Scientist: The target is a GIY-YIG domain-containing protein from Bacillota: MATKAYMYVLSCADGSLYTGYTTDLDKRIKTHNSGKGAKYTRARLPVTLLYYEEFPDKAAAMSAESRFKRRKRQQKLDYISRQDPKKSSS

The starting nanobody, numbered sequentially like the target, is: EVQLVESGGGLVQTGGSLRLSCTASGSISSFLSMGWYRQVPGTQYELVAGILSNGYTLYEDSVKGRFTISRDNAKNTLYLQMNSLKPEDTGMYYCAGVSRSEPRMSWGQGTQVTVSS

Computed backbone of the complex, before any changes:
Amino acid sequence: MATKAYMYVLSCADGSLYTGYTTDLDKRIKTHNSGKGAKYTRARLPVTLLYYEEFPDKAAAMSAESRFKRRKRQQKLDYISRQDPKKSSS
Amino acid sequence: EVQLVESGGGLVQTGGSLRLSCTASGSISSFLSMGWYRQVPGTQYELVAGILSNGYTLYEDSVKGRFTISRDNAKNTLYLQMNSLKPEDTGMYYCAGVSRSEPRMSWGQGTQVTVSS
């Protein structure tokens, strides 16, 4: 049984990025903002969702999370910006 | 560098409606993520509603079905339509966002929403 999963990126209050995976984006973000998420985000509240990608299962999302975490900060921001749809550009 | 300014707050009776607006000094299309946060003094900020540039929306459970976040790029405005307001919705509401050029959250100064019973 395949359950959709997400790799996601949060922007923390100090401007740092946090990468994770989840099967429920809304619930996971609420968990972070309630202070019950990761130690990293708990020290840097509030956080906001910056980016996500959907995957067909948990294994794919976890793999994407691992690869994304290894990127340098600027590479992460560049990647996210290139994935953002543009409606007014030619 | 991008400034956000909220408006539309006020005093309203239980069951009433308000529409909050947030305008930016630059283009709101430059934001990867925008949202509305609220705070009752002495508490943590609570994410009320958020919207990504791709249109994905998320809502806090207690407001789902009553509040609607939307963006109007032509008017350069982020909205929060608040219906069926309850006293527990009382708080200072902030517009916030993360732009492509600055990953640190930009925050407005806030607009007060007070719901009387």

Every structure and binding outcome here is computed, not measured.

Pick the word for the predicted binding of the Ser33Phe+Tyr56Phe mutant: stronger or weaker?

Colleague: Much weaker, with no reliable pose. In the starting binder, Ser33 in CDR1 hydrogen-bonds to target Thr48 and the Leu49 backbone. Tyr56 in CDR2 rests against target Leu25, Leu49 and Tyr52 and hydrogen-bonds to Asp26. Both substitutions remove a hydroxyl, so either could be responsible. The start remains our reference.

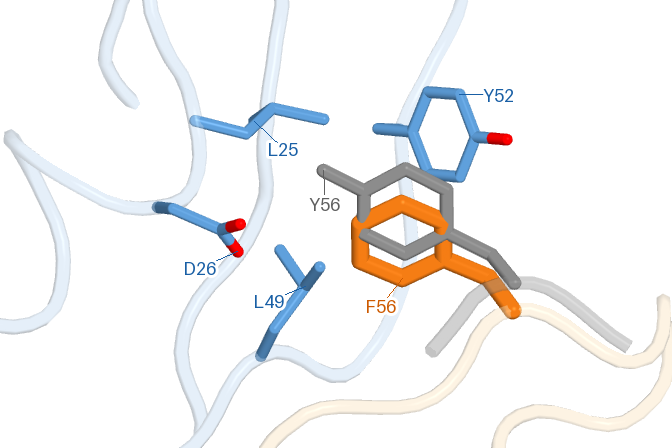
Tyr56Phe beside target Leu25, Asp26, Leu49 and Tyr52, with the old side chain gray, the new one orange and target residues blue. Throughout, dashed lines are the polar contacts of just the one model drawn; the text counts only contacts that most of the models share.

Scientist: Tell me whether Tyr56Glu+Arg100Gln is predicted to bind better or worse than the reference.

Colleague: Far worse, and the binder has no dependable placement. Glutamate would replace an aromatic ring with a negative charge near target Asp26, while glutamine forfeits the salt bridge from CDR3's Arg100 to target Asp84. We keep neither.

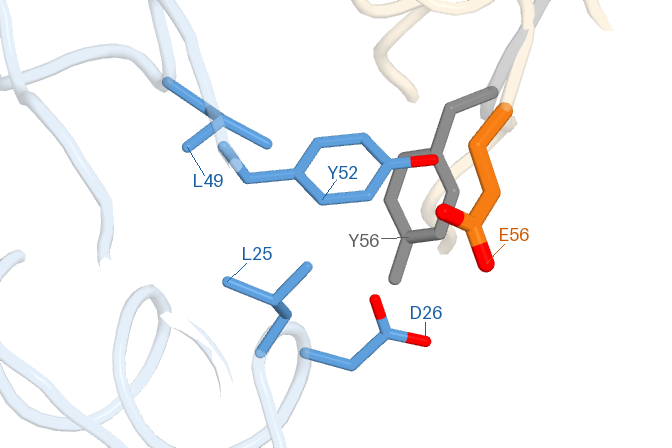
Tyr56Glu, overlaid on the earlier pose, near target Leu25, Asp26, Leu49 and Tyr52.

Scientist: What happens to predicted binding with Arg100Tyr+Arg104Ser?

Colleague: It likely stays put, so the reference stands. Tyr100 trades the salt bridge for packing against target Ser81 and Lys87. Also in CDR3, Ser104 loses arginine's hydrogen bonds to the target backbone at Ala13 and Asp14, and only grazes Gly15 and Arg73. Neither arginine seems essential, though gains and losses could cancel.

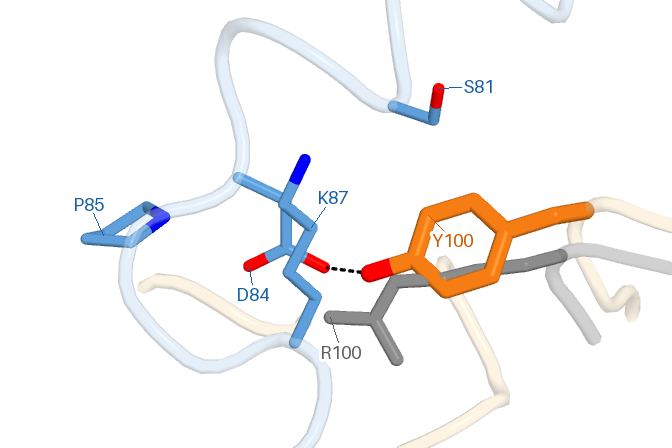
Arg100Tyr with target Ser81, Asp84, Pro85 and Lys87.

Scientist: Is Leu58Phe+Arg100Pro expected to bind more strongly or more weakly?

Colleague: More strongly, and it becomes the reference. In CDR2, Phe58 covers target Ile29 and Leu49 as leucine did, but with a broader hydrophobic face. Pro100 gives up the salt bridge and just brushes target Gln74, Leu77 and Ser81. Fuller packing or a stiffer CDR3 might explain the gain.

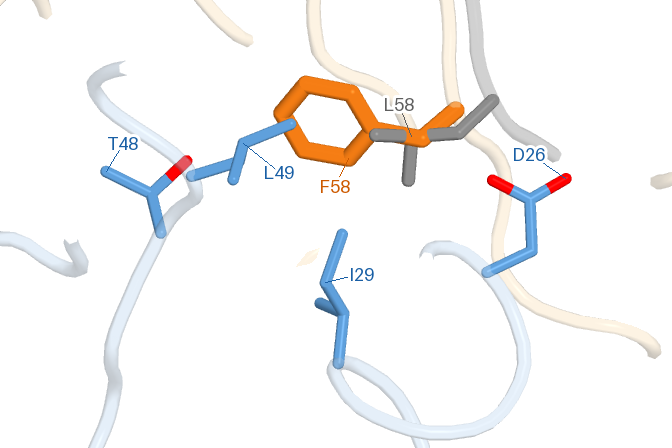
Leu58Phe with target Asp26, Ile29, Thr48 and Leu49.

Scientist: Does Ser53Arg+Tyr56Asp leave modelled binding better or worse?

Colleague: Worse, so we drop it. In CDR2, Arg53 exchanges serine's hydrogen bond to target Asp84 for one to the Ser81 backbone. Asp56 touches and hydrogen-bonds to target Tyr52 but loses Leu25, Asp26 and Leu49, and binder Val98 slips off target Ser11. I suspect the missing ring matters most.

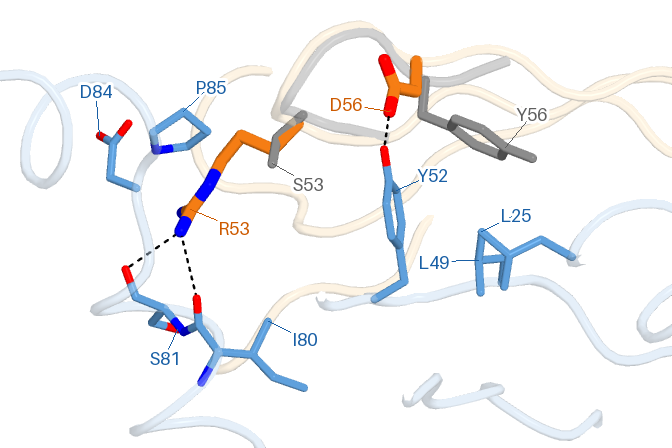
Tyr56Asp and Ser53Arg with target Leu25, Leu49, Tyr52, Ser81 and Asp84.

Scientist: What do the predictions make of Tyr56Phe+Phe58Leu?

Colleague: Binding likely falls sharply, no credible pose emerges, and the reference holds. Leu58 sat against target Ile29 and Leu49 in the starting design, so suspicion falls on Phe56. It retains the ring but cannot hydrogen-bond to target Asp26.

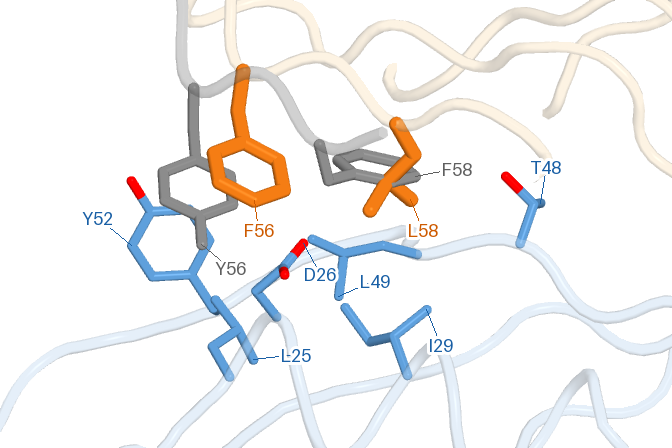
Tyr56Phe and Phe58Leu with target Leu25, Asp26, Ile29, Leu49 and Tyr52.

Scientist: Stronger or weaker predicted binding for Leu52Met+Tyr56Trp?

Colleague: Much weaker, with the placement unresolved, so both are discarded. CDR2's Leu52 normally nestles against target Leu49, Leu50 and Tyr52, and methionine is longer and more flexible. Tryptophan is bulkier than tyrosine and puts its hydrogen-bond donor elsewhere. Staying hydrophobic and aromatic is apparently not enough.

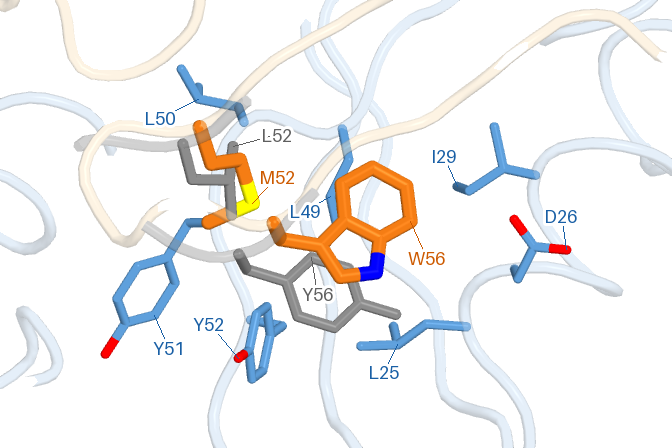
Tyr56Trp and Leu52Met with target Leu25, Asp26, Leu49, Leu50 and Tyr52.

Scientist: Tell me whether Leu32Pro+Ser33Asp should bind better or worse.

Colleague: Far worse in the prediction, which settles on no pose. In the reference, which we keep, CDR1's Leu32 contacts target Leu50 and Ile80, while Ser33 touches Leu50 and bonds to the Leu49 backbone. Proline could distort the loop, and aspartate brings charge to a largely hydrophobic surface.

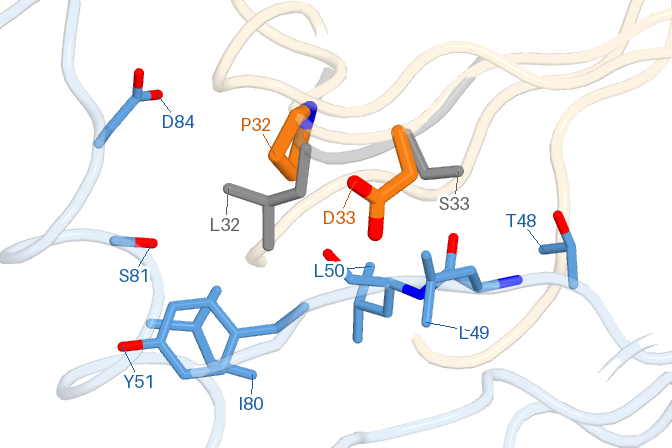
Ser33Asp and Leu32Pro, overlaid on the earlier pose, near target Thr48, Leu49, Leu50 and Ile80.

Scientist: What happens to computed binding with Ser29Asn+Phe58Trp?

Colleague: It likely changes little, and neither is adopted. Binder Ser29 in CDR1 has no consistent contact, and asparagine only skims target Asp84. Trp58 lies on the same target Ile29 and Leu49, while binder Met105 gains packing on target Thr48. There seems to be room for a larger ring, but no evident reward.

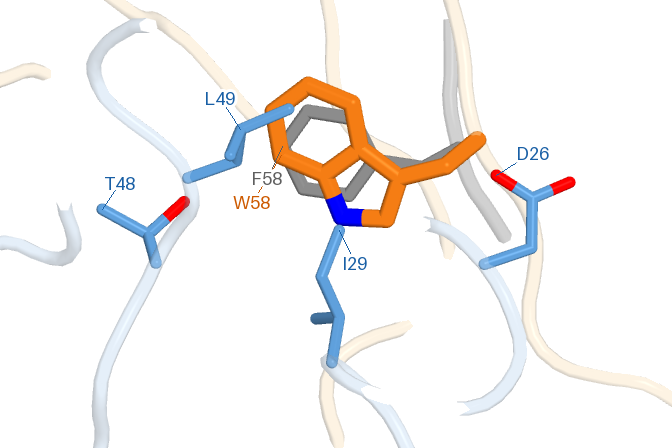
Phe58Trp with target Asp26, Ile29, Thr48 and Leu49.

Scientist: Which word fits the prediction for Tyr56Leu+Val98Arg, stronger or weaker?

Colleague: Weaker, by a lot, and no trustworthy complex forms. Leu56 lacks both the ring and the hydroxyl for target Asp26. In CDR3, arginine puts a long, charged chain where compact Val98 meets target Ser11 and Leu50. Either could disrupt the fit, and the reference stays.

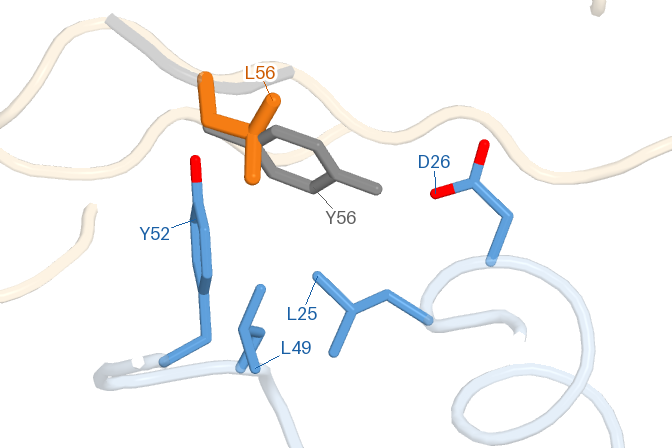
Tyr56Leu, overlaid on the earlier pose, near target Leu25, Asp26, Leu49 and Tyr52.

Scientist: Is Ser33Asp+Ser53Leu predicted to be better or worse than the reference?

Colleague: Worse, so it is set aside. Asp33 still touches target Leu50 but bonds to Thr48 instead of the Leu49 backbone. Leu53 loses the bond to target Asp84 and finds no lasting partner, and binder Val98 leaves target Ser11. Since Asp33 permits a pose here, Pro32 may have been the larger problem in that earlier pairing.

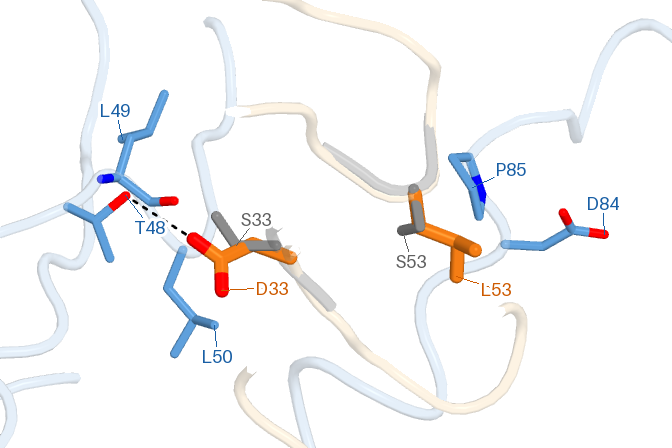
Ser33Asp and Ser53Leu with target Thr48, Leu49, Leu50, Asp84 and Pro85.

Scientist: Where does predicted binding go with Ser101Arg+Met105Arg, both in CDR3?

Colleague: It likely goes up a great deal, giving us a new reference. Met105 only grazed target Ser11 and Thr48, whereas Arg105 hydrogen-bonds to the target backbone at Ser11, Cys12 and Pro46. Its guanidinium group is well suited to bridging carbonyl oxygens. Arg101 lightly touches target Gln74 and Asp78, where serine had no stable contact. Arg105 looks like the main contributor, though it isn't tested alone.

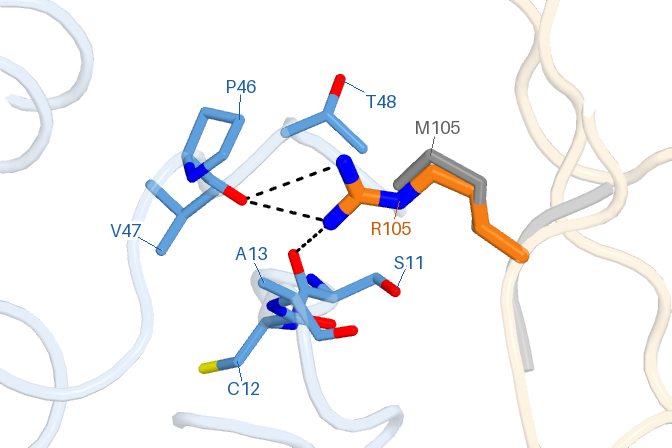
Met105Arg with target Ser11, Cys12, Pro46 and Thr48.

Scientist: Stronger or weaker modelled binding for Ser53Arg+Glu102Thr?

Colleague: Stronger, and both carry forward. Arg53 gives up serine's bond to target Asp84, bonds to the Ser81 backbone and leans on Pro85. CDR3's Thr102, like the glutamate before it, hardly meets target Arg73. Binder Leu32 now also reaches target Ser81, and the backbone of binder Pro100 bonds to target Gln74. Credit is uncertain, but this supports blaming Asp56 for the earlier loss alongside Arg53.

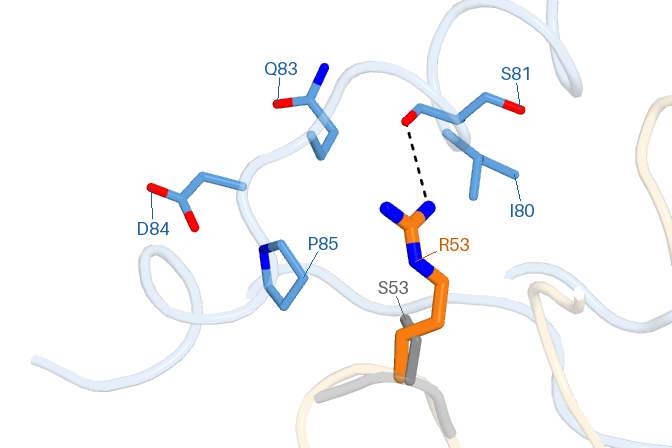
Ser53Arg with target Ile80, Ser81, Asp84 and Pro85.

Scientist: Tell me whether Asn54His+Val98Ser comes out better or worse in predicted binding.

Colleague: Worse, leaving the reference in place. In CDR2, His54 packs against target Tyr52, Pro85 and Lys86 but lacks asparagine's hydrogen bond to Tyr52. Ser98 scarcely reaches target Ser11 and Leu50, which valine covered. The newly gained contacts with target Ser81 and Gln74 also vanish, suggesting a looser fit.

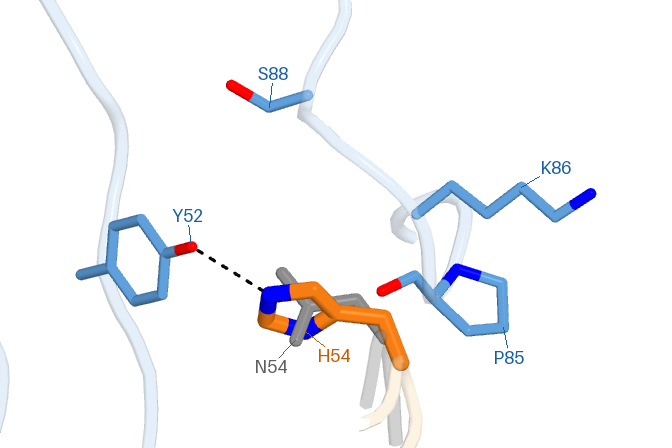
Asn54His with target Tyr52, Pro85, Lys86 and Ser88.

Scientist: What is expected of binding with Pro103Leu+Arg104Met?

Colleague: It likely goes down, so neither is kept. In CDR3, Leu103 packs against target Leu17, Arg73 and Leu77 but loses proline's backbone bond to Arg73. Met104 still touches target Asp14, now without a complementary charge. Binder Leu32 and Pro100 again lose target Ser81 and Gln74, respectively. Loop shape may matter more here than added hydrophobic contact.

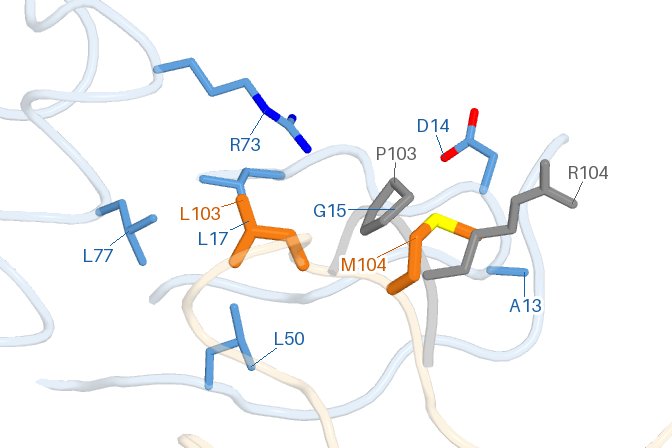
Pro103Leu and Arg104Met, with the old binder overlaid on the new pose, near target Asp14, Leu17, Arg73 and Leu77.

Scientist: Pick the word for Tyr56Ser+Pro103Ile in the predictions: stronger or weaker?

Colleague: Much weaker, without a convincing pose, so the reference is unchanged. Ser56 has a hydroxyl but is probably too short to reach target Asp26 or cover Leu25 and Leu49. Ile103 removes proline's constraint where the binder backbone bonds to target Arg73.

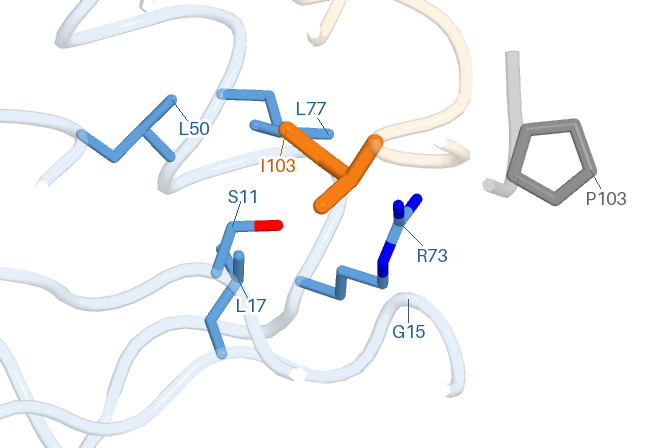
Pro103Ile, overlaid on the earlier pose, near target Leu17, Leu50, Arg73 and Leu77.

Scientist: Does Leu32Trp+Asn54His leave predicted binding better or worse?

Colleague: Far worse, though a pose remains. Trp32 keeps target Ile80 and Ser81 but loses Leu50. His54 touches target Pro85 and Lys86 and loses Tyr52. Binder Pro103 switches its backbone bond from target Arg73 to Ser11, and the bonds from binder Arg53 and Pro100 to target Ser81 and Gln74 disappear. The bulky tryptophan may be shifting the whole binder. We keep neither.

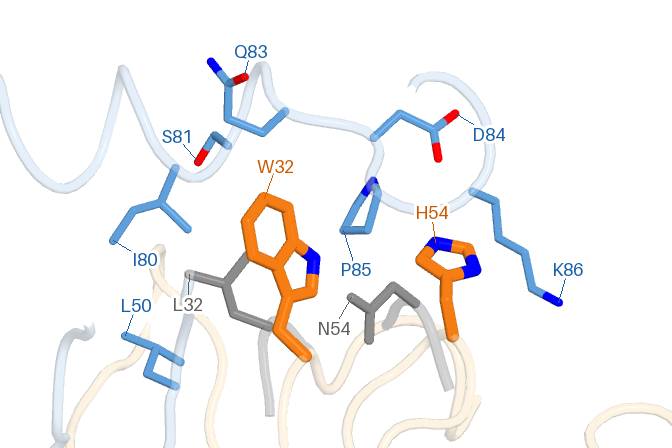
Leu32Trp and Asn54His with target Leu50, Ile80, Ser81, Pro85 and Lys86.

Scientist: Which design is best overall?

Colleague: The one carrying Ser53Arg+Leu58Phe+Arg100Pro+Ser101Arg+Glu102Thr+Met105Arg. It has a confidently modelled interface and is predicted to bind far better than the start.

Its sequence is: EVQLVESGGGLVQTGGSLRLSCTASGSISSFLSMGWYRQVPGTQYELVAGILRNGYTFYEDSVKGRFTISRDNAKNTLYLQMNSLKPEDTGMYYCAGVSPRTPRRSWGQGTQVTVSS

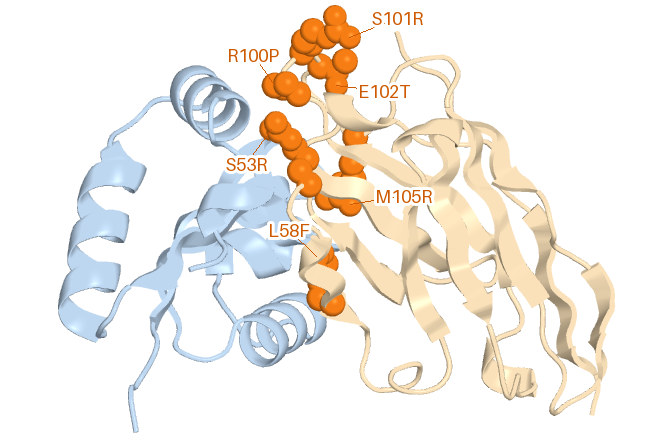
The final complex, with the target pale blue, the binder pale orange and side chains that differ from the start as orange spheres.

Scientist: So what does this target want from a binder?

Colleague: The predictions favor hydrophobic cover for the target's Leu49 and Leu50 strand and nearby helices, supplied by binder Leu32, Leu52, Val98 and an aromatic residue at 58. They especially favor binder Tyr56, which combines ring packing with a hydrogen bond to target Asp26. Every mutant replacing it fares worse, though each carries a second substitution.

Around that core, they favor small, polar Ser33 and Asn54 on the binder, arginines at 105 and 53 that reach the target backbone, and prolines at 100 and 103 that may hold CDR3 in shape. In the framework, Tyr37 and Tyr45 cover target Pro46, while Asp61 and Lys64 form salt bridges with target Lys30 and Asp26, respectively, though none of these is varied.

With the same caution about paired changes, the predictions argue against proline or tryptophan at binder position 32, bulk or charge at 33, histidine at 54, and serine or arginine at 98. Extra contact does not appear to pay when it costs the surrounding hydrogen bonds.